The starting design is a helical minibinder of 94 residues, directed against a DUF6578 domain-containing protein from Curtobacterium.

Target sequence: MAEADDLMKVWVPRWYLEDAGLEFAKGQNVSWLVLPANAEWYKDMLGADAPTWEIDSVASDSSKMVPISGAIGDIWAIAPKFSENPVRSAVDRWPSGASAQRLDDTSNIQNLDISIHVTGFVVEVEIDS

Starting binder sequence: MSKKEKAKEVFEEFFEKRVKPYIEEDEKIYEEGKKLYEEMANKILEEVEKGASKEELEAKVEELFEEYGKRSPLAFLMVPYVQDAVRFVIKALQ

Co-folded model of the target and the binder:
Amino acid sequence: MAEADDLMKVWVPRWYLEDAGLEFAKGQNVSWLVLPANAEWYKDMLGADAPTWEIDSVASDSSKMVPISGAIGDIWAIAPKFSENPVRSAVDRWPSGASAQRLDDTSNIQNLDISIHVTGFVVEVEIDS
Amino acid sequence: MSKKEKAKEVFEEFFEKRVKPYIEEDEKIYEEGKKLYEEMANKILEEVEKGASKEELEAKVEELFEEYGKRSPLAFLMVPYVQDAVRFVIKALQ
């Protein structure tokens, strides 16, 4: 019997979490369907911490879909940062990172600073064998 | 109802329910975000009108990531919403 200690980083979009009423907490076991994420988009925002998976918010019939089961690790609320520019009317502000806020569970989402403009969450899942 | 018309309704519903609440506080951000969302949606609708397959629509979304992900901060924010909307479009057209 082989046991794998894999840590997967999974993107959960805010609209889906709120629309589905998705609830989870650090340490809780979950069983999710995930798809590969667009790694370059996430790396532009998150660098080395970028998730490479995203939750399957539409129950897609994709051949790339992967069922996962495991325990929730850290949960990070993500608000993209755009380049700091003192003139709002300047033409381009590129995403150059993100603000991240660690959560213990989804019950505190309403307390997030809305000025951060959280768009989603990076959820660590420690994969069962 | 044509596939294009059905897809357009899906884009409109997704925007109203799942995008608008997150950008509407600032009227200028809302106006520009809606414009960018609709621009990308129209590119997908053109592919639907041509009879694009599921795989062709998914490929078009990848093109949108490349094109819009570097265009502006707001466009960068909007592309993932469009990706999710397209997933609903594909499901609705099955």

Structures and effects on binding alike are computed here, and none is measured. The binder's first and fourth helices surround target W15 with F14, R18, Y22, Y81, D84 and F88. Binder F65, F76 and P80 meet target W41, while P73 and L77 lie against target F82. Salt bridges join binder R18 to target D19 and binder R87 to target E54. Each candidate is made from the current lead, initially this design, and compared with it.

## Candidate 1: F14Y

If the binder undergoes F14Y, its complex is predicted to form far less readily. In the first helix, F14 rests against target W15, whereas the tyrosine variant has no reliable placement. The added hydroxyl may be hard to accommodate in this nonpolar contact.

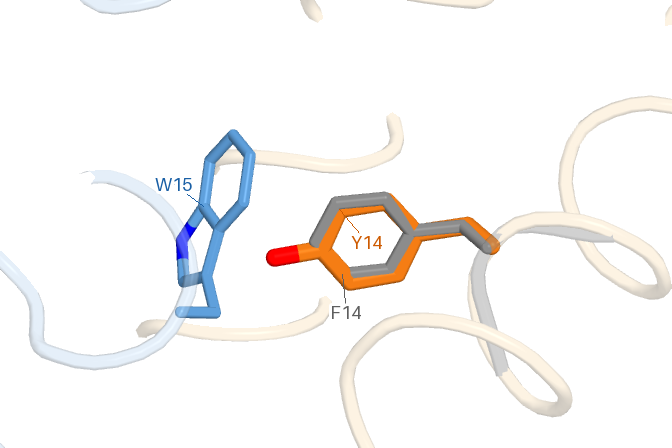
F14Y beside target W15, overlaid on the earlier pose, with the old side chain gray, the new one orange and target residues blue. Each close-up shows one of several predicted models, with close polar atoms joined by dashes; the text follows the consensus of the predictions, so the two can differ.

## Candidate 2: F14L/R18E/E25R/K54A

With F14L/R18E/E25R/K54A, modelled binding deteriorates sharply, and the binder's position becomes uncertain. The mutations remove an aromatic neighbour of target W15, reverse the charge facing target D19 and alter K54, which hydrogen-bonds to the backbone of target D61. E25 has no lasting contact to lose. Repulsion from D19 is plausible, but no single cause is isolated.

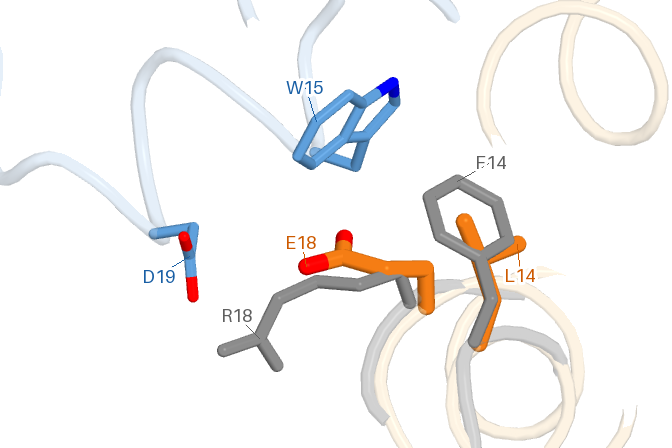
R18E and F14L near target W15 and D19, overlaid on the earlier pose.

## Candidate 3: R71H/P73S/P80Y/K91P

The predicted outcome of R71H/P73S/P80Y/K91P is a large loss of binding, with no dependable arrangement of the complex. In the lead, R71 grazes target W94, the two prolines touch target F82 and W41, and K91 bonds to the backbone of target V58. A new proline could disrupt the fourth helix, although any of the four mutations may contribute.

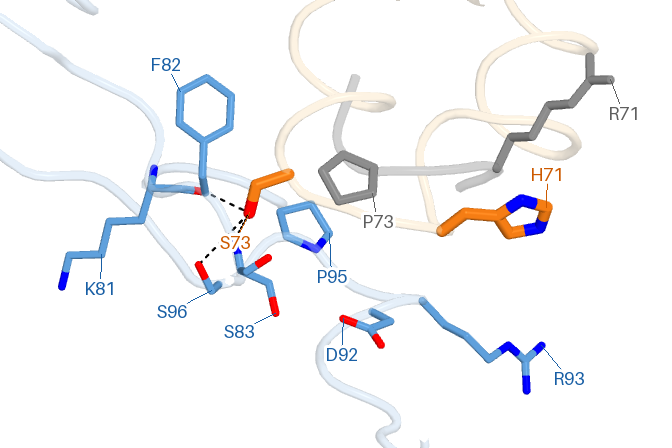
P73S and R71H near target K81, F82, R93 and P95.

## Candidate 4: L74M

The expectation is that L74M leaves binding essentially unchanged. The flexible methionine, in the fourth helix, settles against target F82, which leucine only brushes. This closer contact brings no evident benefit, and leucine is retained.

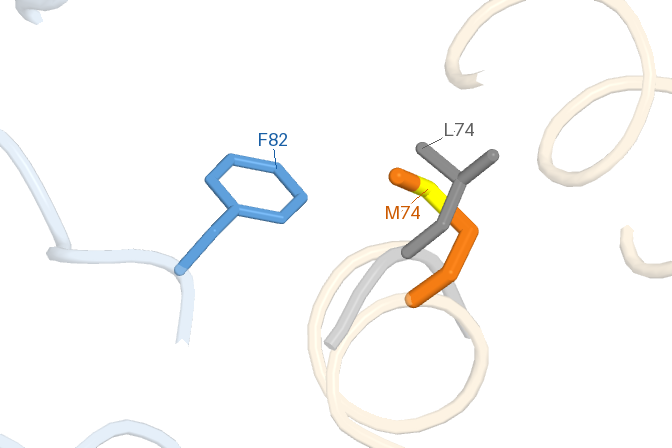
L74M beside target F82.

## Candidate 5: R87L

R87L appears to impair predicted binding severely. From the fourth helix, arginine pairs with target E54 and lies along target V58. Leucine offers a nonpolar surface but no charge, and the missing salt bridge may explain why no convincing complex emerges.

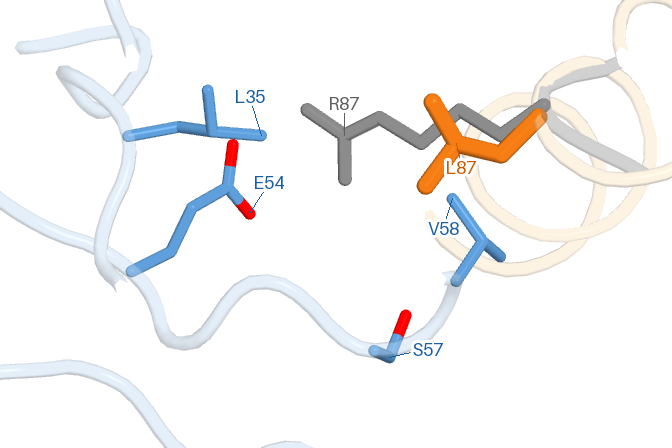
R87L near target L35, E54, S57 and V58, overlaid on the earlier pose.

## Candidate 6: K70F

Variant K70F has lower predicted affinity than the current lead. This loop position exchanges contact with target W94 for contact with D44, an acid poorly matched to a phenyl ring. Binder F65 also leaves target N38, and binder K54 and F76 lose backbone hydrogen bonds, suggesting a disturbance beyond the loop.

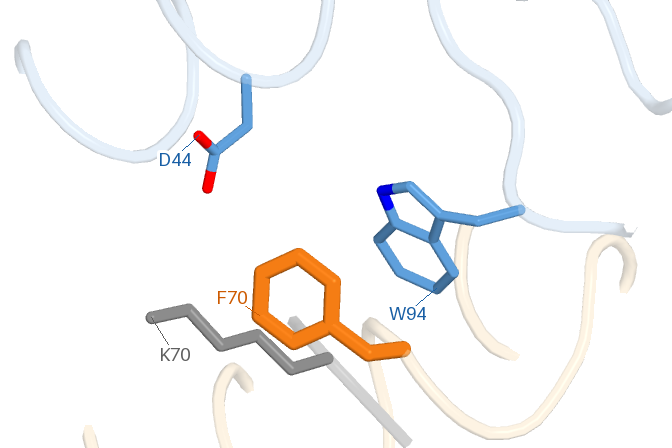
K70F with target D44 and W94.

## Candidate 7: E25Y

If the binder takes E25Y, the complex is expected to form more readily. The loop glutamate has no persistent partner, whereas tyrosine lies against target I116 and H117 and hydrogen-bonds to the latter. Binder I29 and L74 also engage target F82, although F76 loses target P95. The ring and hydroxyl seem to extend the interface, and this candidate becomes the current lead.

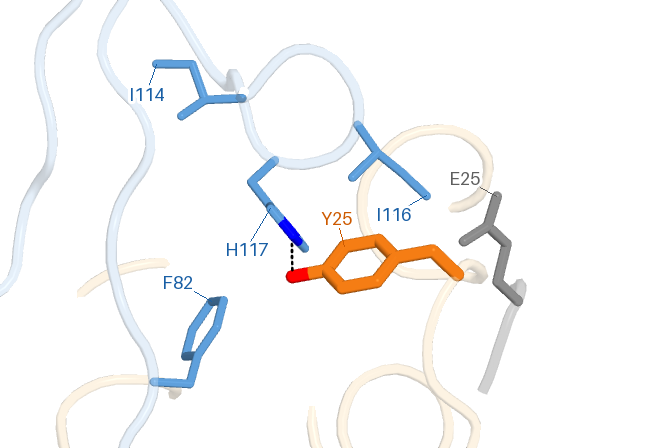
E25Y with target F82, I114, I116 and H117.

## Candidate 8: R87L

With R87L, now in the Y25 background, computed binding again deteriorates sharply, leaving no trustworthy placement. The new tyrosine contacts evidently cannot compensate for removing the arginine that meets target E54 and V58.

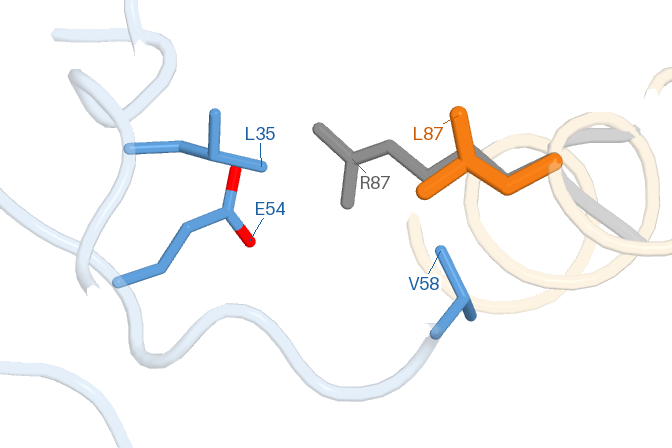
R87L near target L35, E54 and V58, overlaid on the earlier pose.

## Candidate 9: R87W

The modelled outcome of R87W is a large loss of binding, and the complex is poorly defined. Tryptophan is bulky enough to cover target V58 but cannot form a salt bridge with E54. Together with leucine, it suggests that nonpolar surface is no substitute for arginine here.

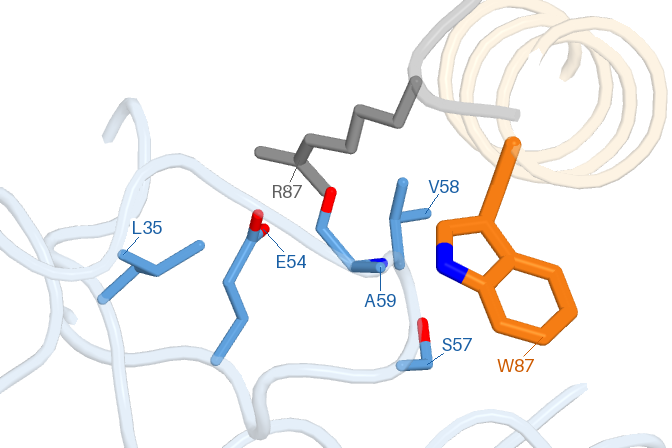
R87W among target L35, E54, S57, V58 and A59.

## Candidate 10: L74I

The prediction is that L74I strengthens binding. Both isomers contact target F82, and binder L77 loses its contact with target P80, so the contacts do not explain the gain. The branching of isoleucine near the backbone may simply fit better. I74 joins Y25 in the current lead.

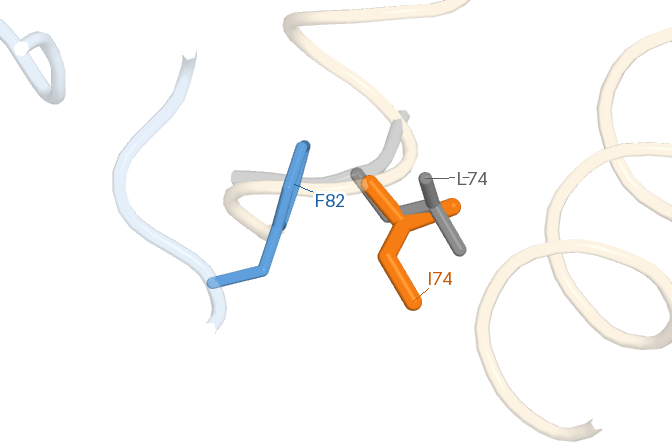
L74I beside target F82.

## Candidate 11: E13K/F14E/R18Q/F76K

E13K/F14E/R18Q/F76K appears to impair modelled binding greatly. Position 13 remains uninvolved, E14 abandons target W15, and Q18 keeps W15 but loses the salt bridge to target D19. K76 stays on target W41 and pairs with D44, giving up M45. Binder K17 takes over D19, while L77 leaves target T119. The new charge pairs apparently cannot offset the lost packing.

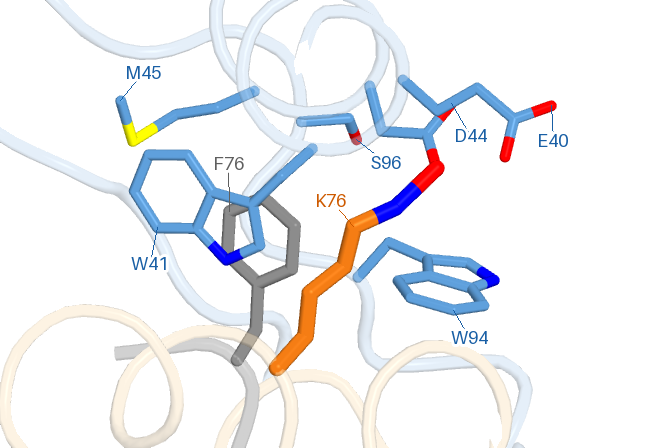
F76K near target E40, W41, D44 and M45.

## Candidate 12: R18Q/G33L/L77I/P80H

Variant R18Q/G33L/L77I/P80H has much lower predicted affinity and no credible placement. It removes the charge facing target D19, reshapes the contact with target F82 and T119, and puts a polar ring where proline meets target W41. G33 lies away from the target, so leucine there might affect the fold. These effects cannot be separated.

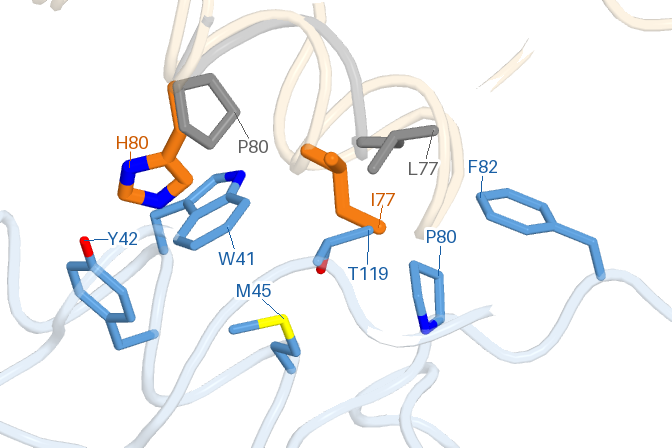
L77I and P80H near target W41, Y42, P80 and F82, overlaid on the earlier pose.

## Candidate 13: I74M

If the lead undergoes I74M, the complex is predicted to form less readily. Methionine does not hold the contact with target F82, and neighbouring binder P73 loses it too. This agrees with the earlier results, in which methionine only matches leucine and isoleucine surpasses it.

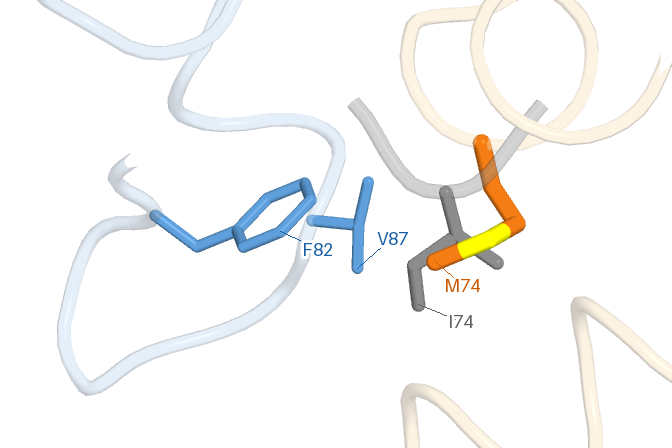
I74M near target F82 and V87.

## Candidate 14: Y25F/I74L/D84N/R87K

With Y25F/I74L/D84N/R87K, predicted binding deteriorates greatly, although each mutation is conservative. F25 keeps its packing but cannot hydrogen-bond to target H117, L74 only skims target F82, and N84 loses the hydrogen bond to target W15. The binder shifts, bringing L77 onto target P80. K87 still meets target E54 and V58, so that salt bridge alone seems insufficient.

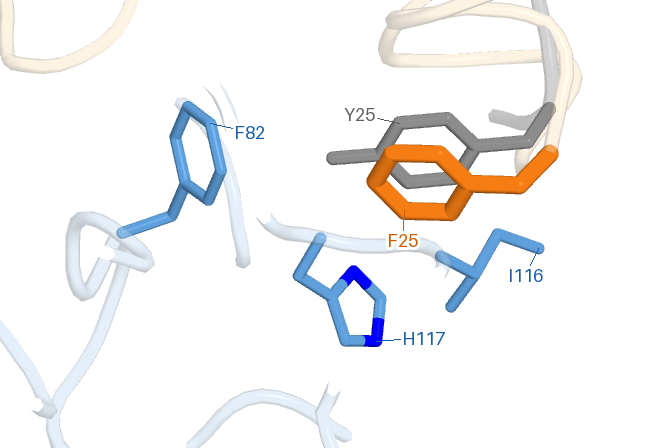
Y25F with target F82, I116 and H117.

## Candidate 15: R18K

The computed outcome of R18K is a loss of binding. Lysine preserves both the contact with target W15 and the salt bridge to D19, leaving the decline unexplained by contacts. Arginine's flat guanidinium group may suit the indole and carboxylate better.

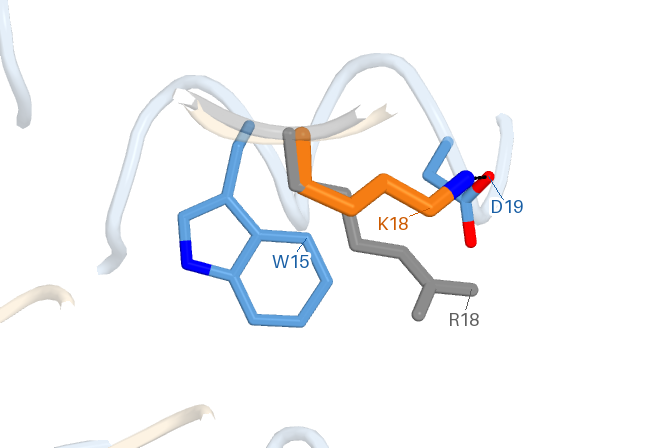
R18K with target W15 and D19.

## Candidate 16: F65Y

The expectation is that F65Y leaves binding about the same. In the third helix, tyrosine keeps target W41, trades N38 for E40, and hydrogen-bonds to D44 and the E40 backbone. These bonds may only repay the cost of displacing water, and the mutation is not carried forward.

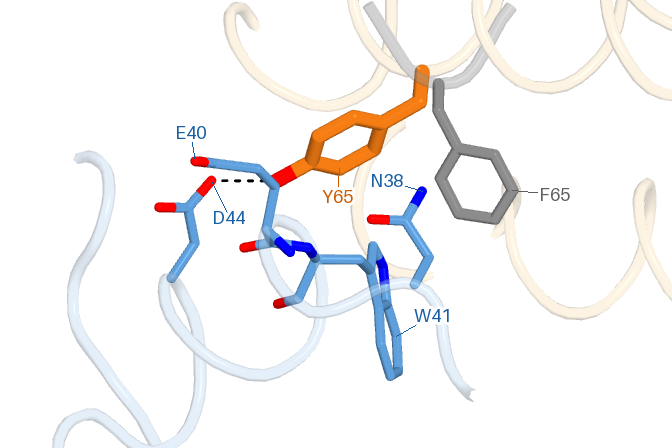
F65Y among target N38, E40, W41 and D44.

## Candidate 17: D84R

D84R appears to impair predicted binding severely, and the binder finds no reliable position. D84 touches and hydrogen-bonds to target W15 but lies near the like-charged target E54. Arginine would relieve that repulsion, yet it cannot accept the hydrogen bond and may crowd binder R87.

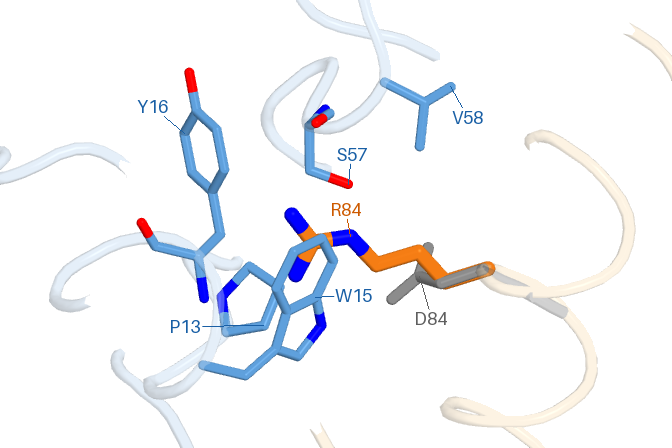
D84R near target P13, W15, Y16, S57 and V58, overlaid on the earlier pose.

## Candidate 18: F65W/K70R/P73I/P80M

Variant F65W/K70R/P73I/P80M has higher predicted affinity and becomes the current lead. W65 keeps target N38 and W41. Where K70 pairs only with target D44, R70 also pairs with E40 and touches W41, despite approaching the positive target R93. I73 extends beyond target F82 to P86 and G97, and M80 exchanges target W41 for W11 and Y42.

Elsewhere, binder Q83 bonds to target E54 and K91 rests on V58. Binder F76 gains Y42 but loses D44 and its backbone bond to W41, and Y25 leaves I116. Broader packing and the extra salt bridge plausibly outweigh these losses, but the credit belongs to the set.

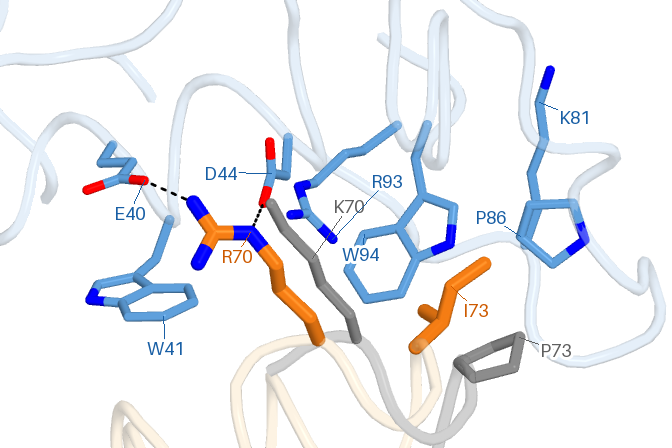
K70R and P73I near target E40, W41, D44, P86 and R93.

## Candidate 19: Y22V/R70W/S72Y/I73L

If the lead undergoes Y22V/R70W/S72Y/I73L, the complex is expected to form far less readily. V22 gives up the packing on target R14, W15 and E18 and the hydrogen bond to E18. W70 touches target E40 and W41 but forms no salt bridges. Y72 newly reaches target W94, and L73 keeps F82 among otherwise different neighbours. Binder Y25 also loses its bond to H117, and Y81 leaves W15. The added nonpolar contacts seem a poor exchange.

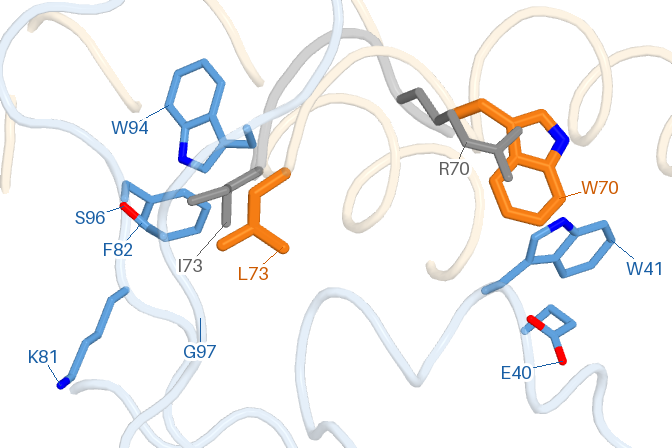
I73L and R70W near target E40, W41, K81, F82 and W94.

## The resulting design

The best design is candidate 18, which carries E25Y/F65W/K70R/P73I/L74I/P80M. Its interface is modelled with confidence, and it is predicted to bind far better than the starting design.

Final binder sequence: MSKKEKAKEVFEEFFEKRVKPYIEYDEKIYEEGKKLYEEMANKILEEVEKGASKEELEAKVEELWEEYGRRSIIAFLMVMYVQDAVRFVIKALQ

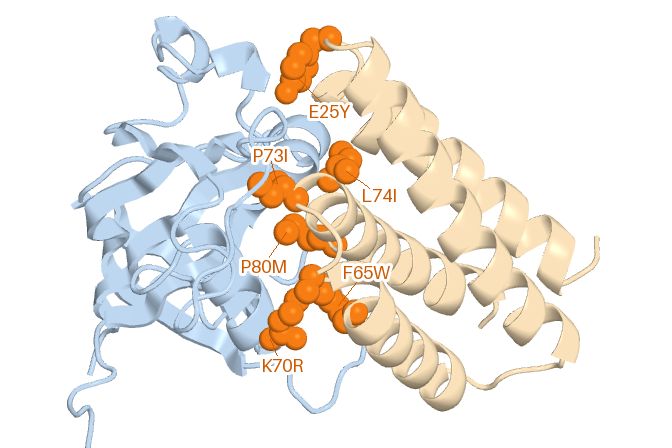
The final complex, with the target pale blue, the binder pale orange and side chains that differ from the start as orange spheres.

The predictions favor enclosing target W15 with aromatic residues at binder positions 14, 22, 81 and 88, together with a hydrogen bond from D84. They favor arginine at binder positions 18 and 87, facing target D19 and E54, and tyrosine at 25, reaching target H117. Target F82 is best served by branched nonpolar residues, particularly isoleucine at binder position 74. Around target W41 and Y42, the preferred combination is W65, F76 and M80, with R70 addressing target E40 and D44 and I73 adjoining F82, although the four mutations among these are supported only as a group.

The predictions argue against hydrophobic replacements at binder positions 70 and 87, charge reversal at 84, and methionine in place of I74. Near target W15, even changes as modest as F14Y and R18K are disfavored.